# Reshaping a nanobody against MthTI

The target was the type II restriction enzyme MthTI from Methanothermobacter thermautotrophicus.

Target sequence: MSNLLQAIMNIKSIQERNLGSYKGVQDSKNRMNQMGVTLEVFLKDAFCNTFDIENKDLVYSEYFSYLGNQNNPPDMILKGGDAVEVKKITGIKTSIQLNSSYPKSKLFVSDSRITEACKNCEDWEVKDIIYAIGTIPNRVLKLMFFVYGDCYAASPSIYQRIVEEVKGGLHSTGLEFSETNELGRINRVDPLGITDLRVRGMWIIKHPIKVFKNIIPPESIKNNNFNLIALMKAEKYKQFPKKDRKRIEAEDNIEVTDVKIKDPDNPAKLLDSVLVRYDEI

Starting nanobody, numbered sequentially along its chain: EVQLVESGGGVVQPGGSLRLSCAASGFTFKSYWMSWVRQAPGKGPEWVSRISGKGSYTYYADSVKGRFTISRDNSKNTLYLQMNSLRPEDTALYYCAKWIYGDKFDQWSSQGTLVTVSS

In silico complex, binder last:
């Protein structure tokens, strides 16, 4: 059974062999498509320690209860463990696009955007979700940021209130709306009746480097060859197997630090958290 | 309760050296990044240096790079700052801090140790 601490140690191991190069794609394609596919495969290999294995699908089936598609969250679920959502971005100043799904503090089996296969992959009702955010300027993975949803996203009711207010505003326009899971849809708006307008919430969220700048000294990011950062609540860290916690705490060049973060639901409150770092200088 | 006690300050001529120490207690020292902060007369606090929990990573303000060296001994729960090639502008009250949040330090010693660089 794999977990984030094991994945971090596996990434350290492969990075020490590969000097920051990303691997996992044999065929050359345009940079954006190649890097997107490559990041997801890289992360699967990180959880499974399969960077050097040719028949990966057999190992993946042992470690994952669900592997997703590009249209539905999450991208993967570890057997008996966390959900993972993968995001690729070219820089730390660029906001992360979440499309029509507001960010999730936790993943619920009742969420409308997950597939039936995902709902039925295990017997579950709620899971922790990891946002695995790879920053890949010029086709090189420079920063791998793992952040748990409950460190980063607010509770669903905060986003749902905004959705309901926006829907209410749209309906007050007097336009004829169709039933939809989107914020709104207006069909056949042109004289020929061949144009539809879709009104979608395109949720974006700031890069976690920007959000957590108070616990990530700017000098610790500048000029590094590769940074790996993971952020979780202290209670989550303590839930990992003691063996894995002891291993990662003993690893050369991995730093496990007790920190505090603002509560996403109330920034006047601070949450006890753990920051894990592996930096190649 | 967190306690941080600095020592090693004194009066030194320009170009001289001093080694500051910070004895820490009341928390798991190795689990926290530690910092040195200084406050010159009439000025606000200025971050000087930071070191990670195991000491894997060290960082310095531009004004002290190449002259100051931060270190720690986790077996003695002690933080150090070796200050070489001291200049009059290094004159300040020096504090160690347990770093866990923000540019402002959560656990700041109330005493500090005074360093005076004058001819």
């Amino acid at each position: 059974m794999s977990n984030l601490l094991q994945a971090i140690m596996n990434i350290k191991s492969i990075q020490e062999r590969n000097l920051g190069s990303y691997k996992g794609v044999q065929d050359s394609k345009n940079r954006m498509n190649q890097m997107g596919v490559t990041l997801e495969v890289f992360l699967k290999d990180a959880f499974c320690n399969t960077f050097d294995i040719e028949n990966k699908d057999l190992v993946y089936s042992e470690y994952f209860s669900y592997l997703g598609n590009q249209n539905n969250p999450p991208d993967m679920i570890l057997k008996g463990g966390d959900a993972v959502e993968v995001k690729k971005i070219t820089g730390i100043k660029t906001s992360i696009q979440l499309n029509s799904s507001y960010p999730k503090s936790k993943l619920f089996v009742s969420d409308s955007r997950i597939t039936e296969a995902c709902k039925n992959c295990e017997d579950w009702e709620v899971k922790d979700i990891i946002y695995a955010i790879g920053t890949i300027p010029n086709r090189v993975l420079k920063l791998m940021f793992f952040v748990y949803g409950d460190c980063y996203a607010a509770s669903p009711s905060i986003y749902q209130r905004i959705v309901e207010e926006v829907k209410g505003g749209l309906h007050s326009t007097g336009l004829e709306f169709s039933e939809t899971n989107e914020l709104g849809r207006i069909n056949r708006v042109d004289p020929l009746g061949i144009t539809d307008l879709r009104v979608r919430g395109m949720w974006i969220i700031k890069h976690p480097i920007k959000v957590f700048k108070n616990i990530i000294p700017p000098e610790s990011i500048k000029n590094n060859n590769f940074n790996l950062i993971a952020l979780m609540k202290a209670e989550k860290y303590k839930q990992f197997p003691k063996k894995d916690r002891k291993r990662i705490e003993a690893e050369d060049n991995i730093e496990v630090t007790d920190v505090k973060i603002k509560d996403p639901d109330n920034p006047a409150k601070l949450l006890d958290s753990v920051l894990v770092r592996y930096d190649e200088i | 309760e967190v306690q941080l006690v600095e020592s090693g300050g004194g009066v030194v001529q320009p170009g001289g050296s001093l080694r500051l120490s910070c004895a820490a207690s009341g928390f798991t020292f190795k689990s926290y990044w530690m910092s040195w902060v200084r406050q010159a007369p009439g000025k606000g606090p200025e971050w000087v240096s930071r070191i990670s929990g195991k000491g894997s990573y060290t960082y310095y303000a531009d004004s002290v790079k190449g002259r100051f060296t931060i270190s720690r001994d986790n077996s003695k729960n002690t933080l150090y700052l070796q200050m070489n090639s001291l200049r009059p502008e290094d004159t300040a009250l020096y504090y160690c801090a347990k770093w866990i949040y923000g540019d402002k330090f959560d656990q700041w010693s109330s005493q500090g140790t005074l360093v005076t660089v004058s001819s």

All structures and binding changes described here are computed predictions, not measurements.

## Design 1: Y59L, K98R and W108S

For binding to the target, Y59L, K98R and W108S together were predicted to be neutral, so the starting nanobody remained the parent. Binder Tyr59 had rested against target Glu219 and Ser220, whereas leucine met Pro217 and Glu219. Binder Trp47 and Arg50 lost their target contacts, including the arginine's salt bridge to Glu219. Positions 98 and 108 had no stable contact before or after.

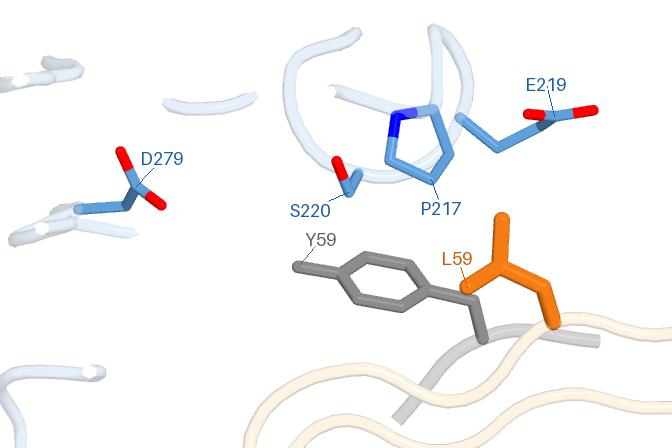
Y59L near target Pro217, Glu219, Ser220 and Asp279, with the old side chain gray, the new one orange and target residues blue. Only one of the repeated predictions is pictured each time, with dashes for its possible hydrogen bonds; the text goes by what most predictions agree on, which may be fewer bonds.

## Design 2: G55Y and D106W

When the binder took on G55Y and D106W, its predicted engagement was severely impaired, and the parent was kept. Binder Gly55 had only grazed target Glu255, and binder Asp106 had no lasting contact. The variant could not be placed reliably. Tyrosine may have crowded the loop around target Glu255, although neither substitution was tested alone.

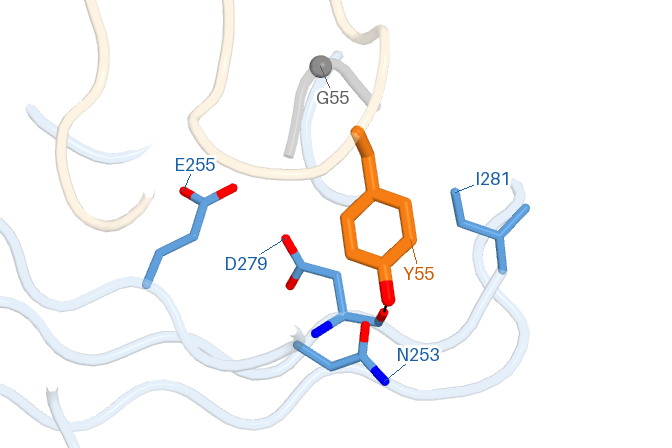
G55Y, with the parent overlaid on the new pose, near target Asn253, Glu255, Asp279 and Ile281.

## Design 3: W33I and R50K

Introducing W33I and R50K sharply decreased predicted affinity, and both were discarded. Binder Trp33 had lain against target Pro217 and Thr257, hydrogen-bonding to the latter, while binder Arg50 touched Pro217 and paired with Glu219. No convincing binding mode remained. Isoleucine lacks the indole's broad face and hydrogen-bond donor, and lysine keeps arginine's charge without its flat guanidinium group, so either loss could have mattered.

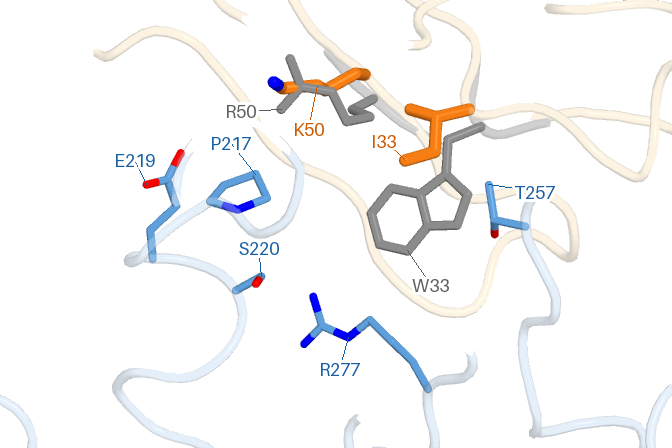
W33I and R50K beside target Pro217, Glu219, Ser220, Thr257 and Arg277.

## Design 4: K98R and W108S

For predicted binding, K98R with W108S was beneficial, and this design became the parent. Neither position touched the target consistently, suggesting an indirect effect on the intervening CDR3 loop. Binder Trp99 gained a hydrogen bond to the backbone of target Ile215, and binder Trp33 reached Ser220, although binder Tyr101 left Leu270. Design 1 differed from this one only by Y59L, so that leucine apparently cancelled the benefit.

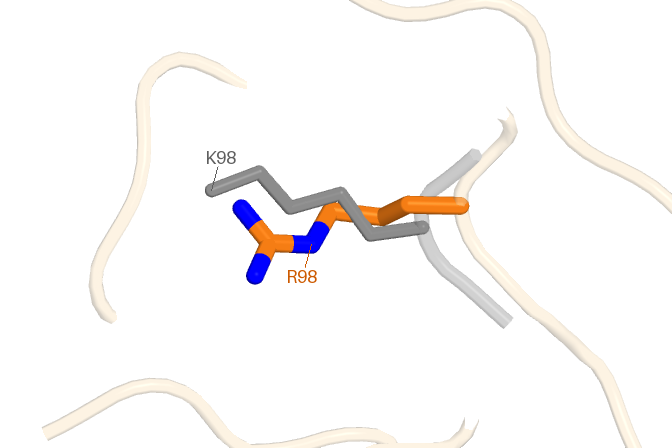
K98R, with no target residue close enough to draw.

## Design 5: G102N and F105L

With G102N and F105L, the binder's modelled engagement was preserved, and the parent stayed. Binder residue 102 hydrogen-bonded to target Asn214 through their backbones, which asparagine could do as well as glycine. Position 105 had no steady partner. New contacts from binder Tyr57 to target Asn253 and Ile281, and from binder Trp99 to target Ile216, brought no net gain.

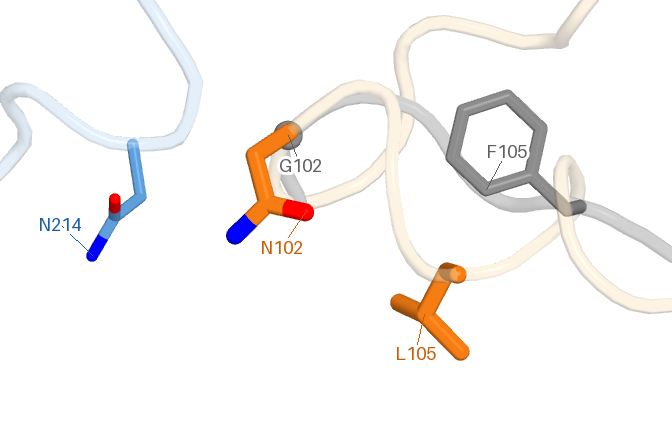
G102N and F105L, shown with target Asn214.

## Design 6: I100F and F105L

Introducing I100F and F105L left predicted affinity essentially unchanged, and the pair was not adopted. Like isoleucine, binder Phe100 lay against target Val259 and Lys260 and kept a backbone hydrogen bond to Lys260. Binder Tyr57 and Tyr101 gained packing, but Trp99 lost its bond to target Ile215, perhaps an even trade.

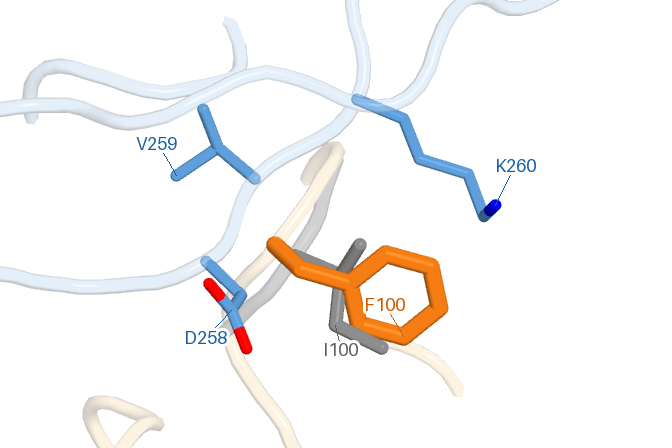
I100F beside target Asp258, Val259 and Lys260.

## Design 7: F105L

On its own, F105L was beneficial for predicted binding and was carried into the new parent. Neither side chain made a stable target contact, and binder Trp33 lost its contact with target Ser220, so the contacts did not explain the gain. By comparison, G102N and I100F appeared to have offset this benefit in designs 5 and 6.

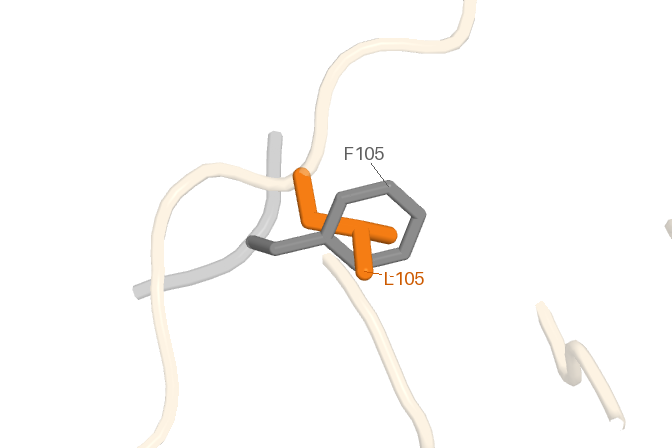
F105L, with no target residue within drawing range.

## Design 8: Y59W

When the binder took on Y59W, its expected engagement was greatly impaired, so tyrosine stayed. Tryptophan still touched target Glu219 and Ser220 and even added a hydrogen bond to the Glu219 backbone. Binder Trp33 and Tyr57 also reached target Arg277 and Ile281, respectively. These added contacts did not account for the decline, though the larger ring may have fitted poorly.

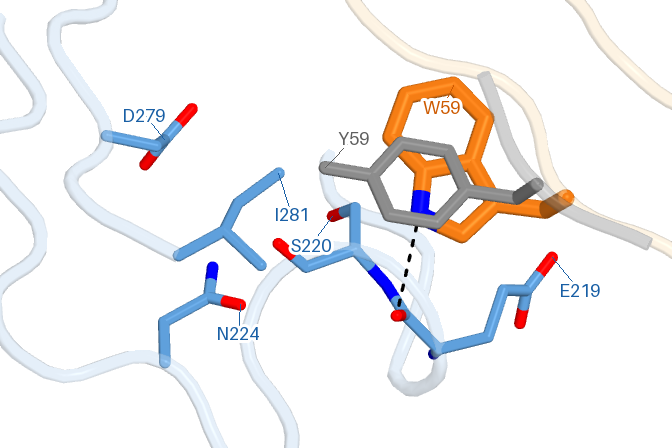
Y59W among target Glu219, Ser220, Asn224, Asp279 and Ile281.

## Design 9: S31L and R50Y

Introducing S31L and R50Y greatly decreased computed affinity, and the parent was retained. The variant had no dependable placement on the target. Binder Ser31 had bonded to target Asp258 through its backbone, which leucine could in principle also do. Tyrosine at binder position 50, however, could not replace the salt bridge to target Glu219, making R50Y the likelier, though unproven, cause.

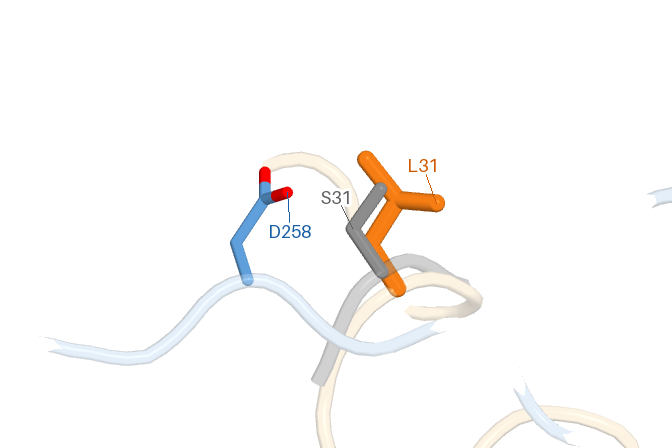
S31L beside target Asp258.

## Design 10: K104T and L105F

For binding, K104T with the reversion L105F was predicted to be beneficial, and this design became the parent. Neither position held a target contact before or after, so the interface offered no explanation. However, the design differed from design 4 only by K104T and outranked it, which credited the threonine. Its short, branched side chain may have favored a useful CDR3 conformation.

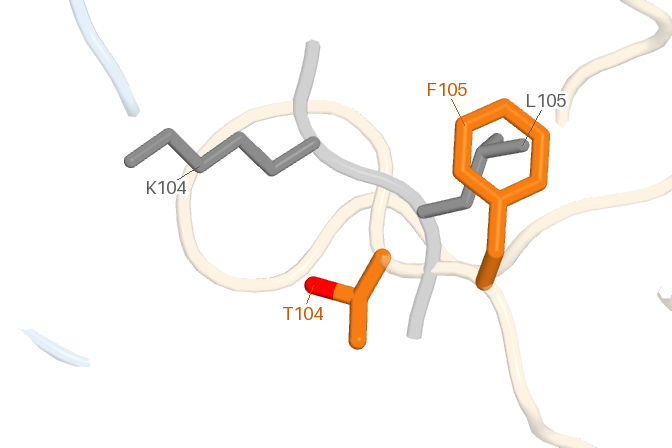
K104T and L105F, with no target residue near enough to show.

## Design 11: K30S, S31K and I100F

With K30S, S31K and I100F, predicted engagement was preserved, and none was carried forward. Binder position 30 had no stable partner. Binder Lys31 kept serine's packing and backbone bond with target Asp258 without forming a salt bridge. Binder Phe100 held target Lys260 but no longer Val259, while binder Gly55 and Trp99 lost hydrogen bonds to target Glu255 and Ile215. Reliance on backbone bonds may explain the tolerance at positions 31 and 100.

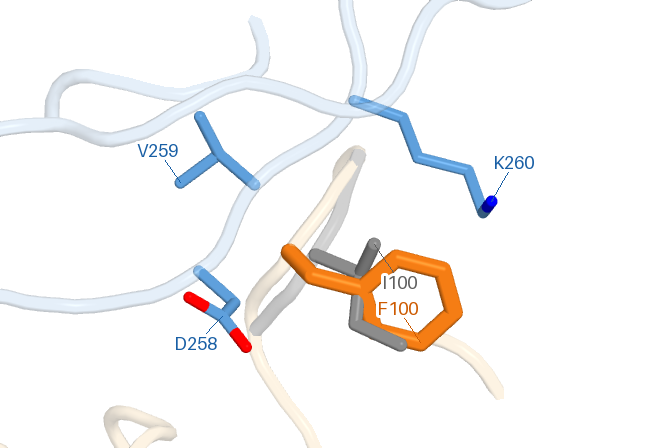
I100F with target Asp258, Val259 and Lys260.

## Design 12: Y57N and Y59K

Introducing Y57N and Y59K steeply decreased predicted affinity, and both were dropped. Binder Tyr57 had leaned on target Glu255 and Asp279 and hydrogen-bonded to the backbones of Asn253 and Asp279, while binder Tyr59 covered target Glu219 and Ser220. The variant's position was uncertain. A positive charge might seem suited to this acidic patch, but it apparently could not make up for removing both rings.

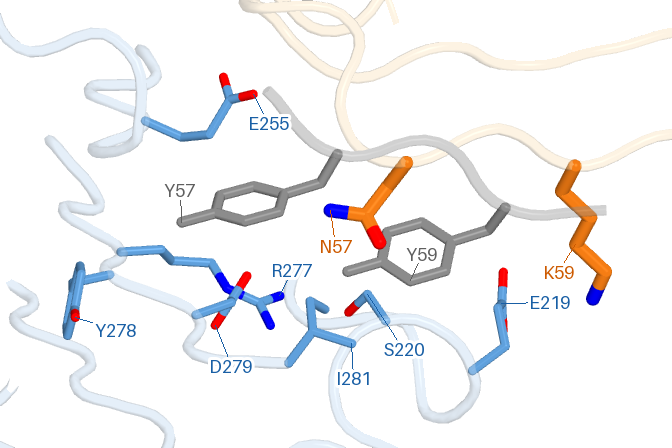
Y57N and Y59K near target Glu219, Ser220, Glu255 and Asp279.

## Design 13: K30S, T104K and F105L

For modelled binding, the combination of K30S, T104K and F105L was detrimental, and the parent stood. None of these positions steadily touched the target. Elsewhere, binder Gly55 and Trp99 lost their bonds to target Glu255 and Ile215, and binder Ile100 left Val259, although binder Tyr57 and Tyr59 gained contacts. The variant was design 7 plus K30S, so the decline was consistent with undoing design 10.

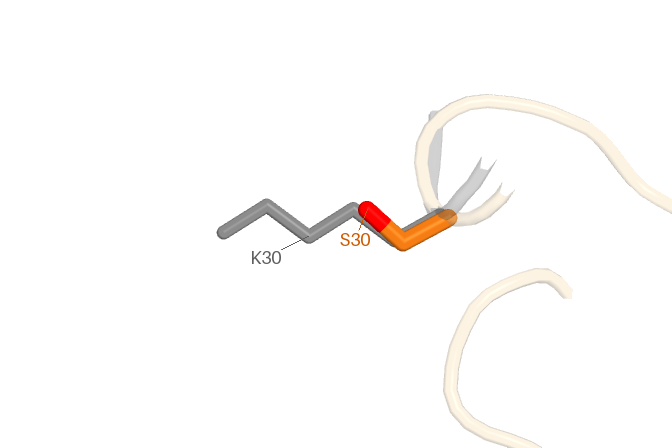
K30S, with no target residue close enough to appear.

## Design 14: G53H, K54N and Y57S

When the binder took on G53H, K54N and Y57S, its predicted engagement was severely impaired, and the parent was kept. The backbones of binder Gly53 and Lys54 had hydrogen-bonded to target Glu255, and the lysine also bonded to the backbones of target Glu249, Glu251 and Ile254. No trustworthy pose emerged. Crowding at position 53, a shorter reach at 54 or loss of the ring at 57 could each have contributed.

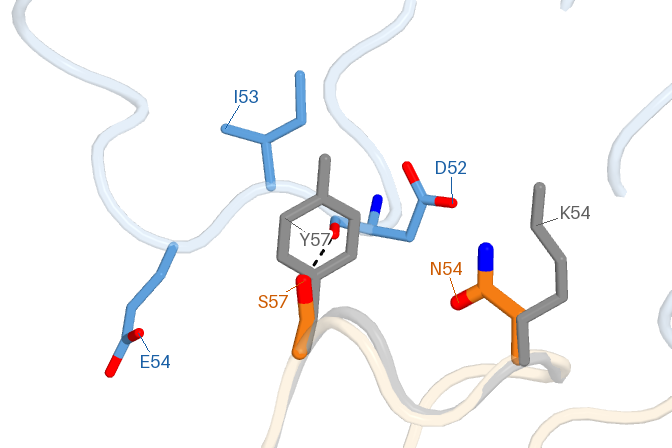
Y57S and K54N, with the parent overlaid on the new pose, shown with target Asp52, Ile53 and Glu54.

## The resulting nanobody

Design 10 was the best overall. It carried K98R, K104T and W108S, had a confidently modelled interface and was predicted to bind far better than the start.

Final sequence: EVQLVESGGGVVQPGGSLRLSCAASGFTFKSYWMSWVRQAPGKGPEWVSRISGKGSYTYYADSVKGRFTISRDNSKNTLYLQMNSLRPEDTALYYCARWIYGDTFDQSSSQGTLVTVSS

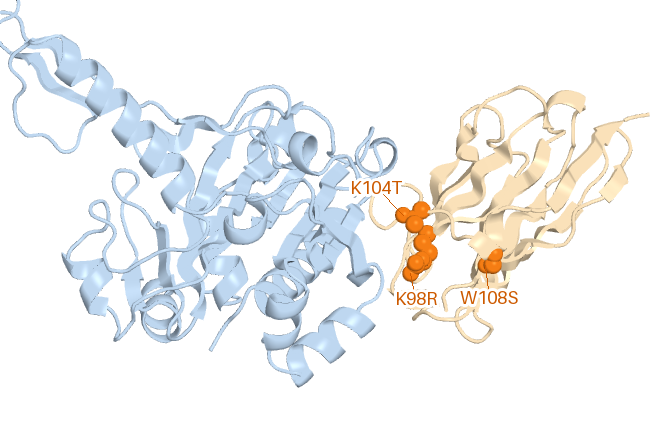
The whole complex, with the target pale blue, the binder pale orange and the K98R, K104T and W108S side chains as orange spheres.

## What the target wanted from a binder

The predictions favored keeping the contact residues. Binder Trp33 and Arg50 supplied a broad ring and a positive charge against target Pro217, Thr257 and Glu219. Binder residues 52 to 56 surrounded target Glu255 with hydrogen bonds, using small glycines and serines alongside the long Lys54. Tyrosine was preferred at binder positions 57 and 59. Binder Trp99 and Tyr101 provided aromatic packing around target Asn214, while positions 31, 100 and 102 bonded through their backbones and accepted some larger side chains without gain.

The predictions disfavored tryptophan or leucine at binder position 59, along with combinations that enlarged Gly53 or Gly55 or replaced Trp33, Arg50, Lys54 or Tyr57. The gains came instead from residues in and beside CDR3 that had no stable target contact: arginine at 98 together with serine at 108, and threonine at 104.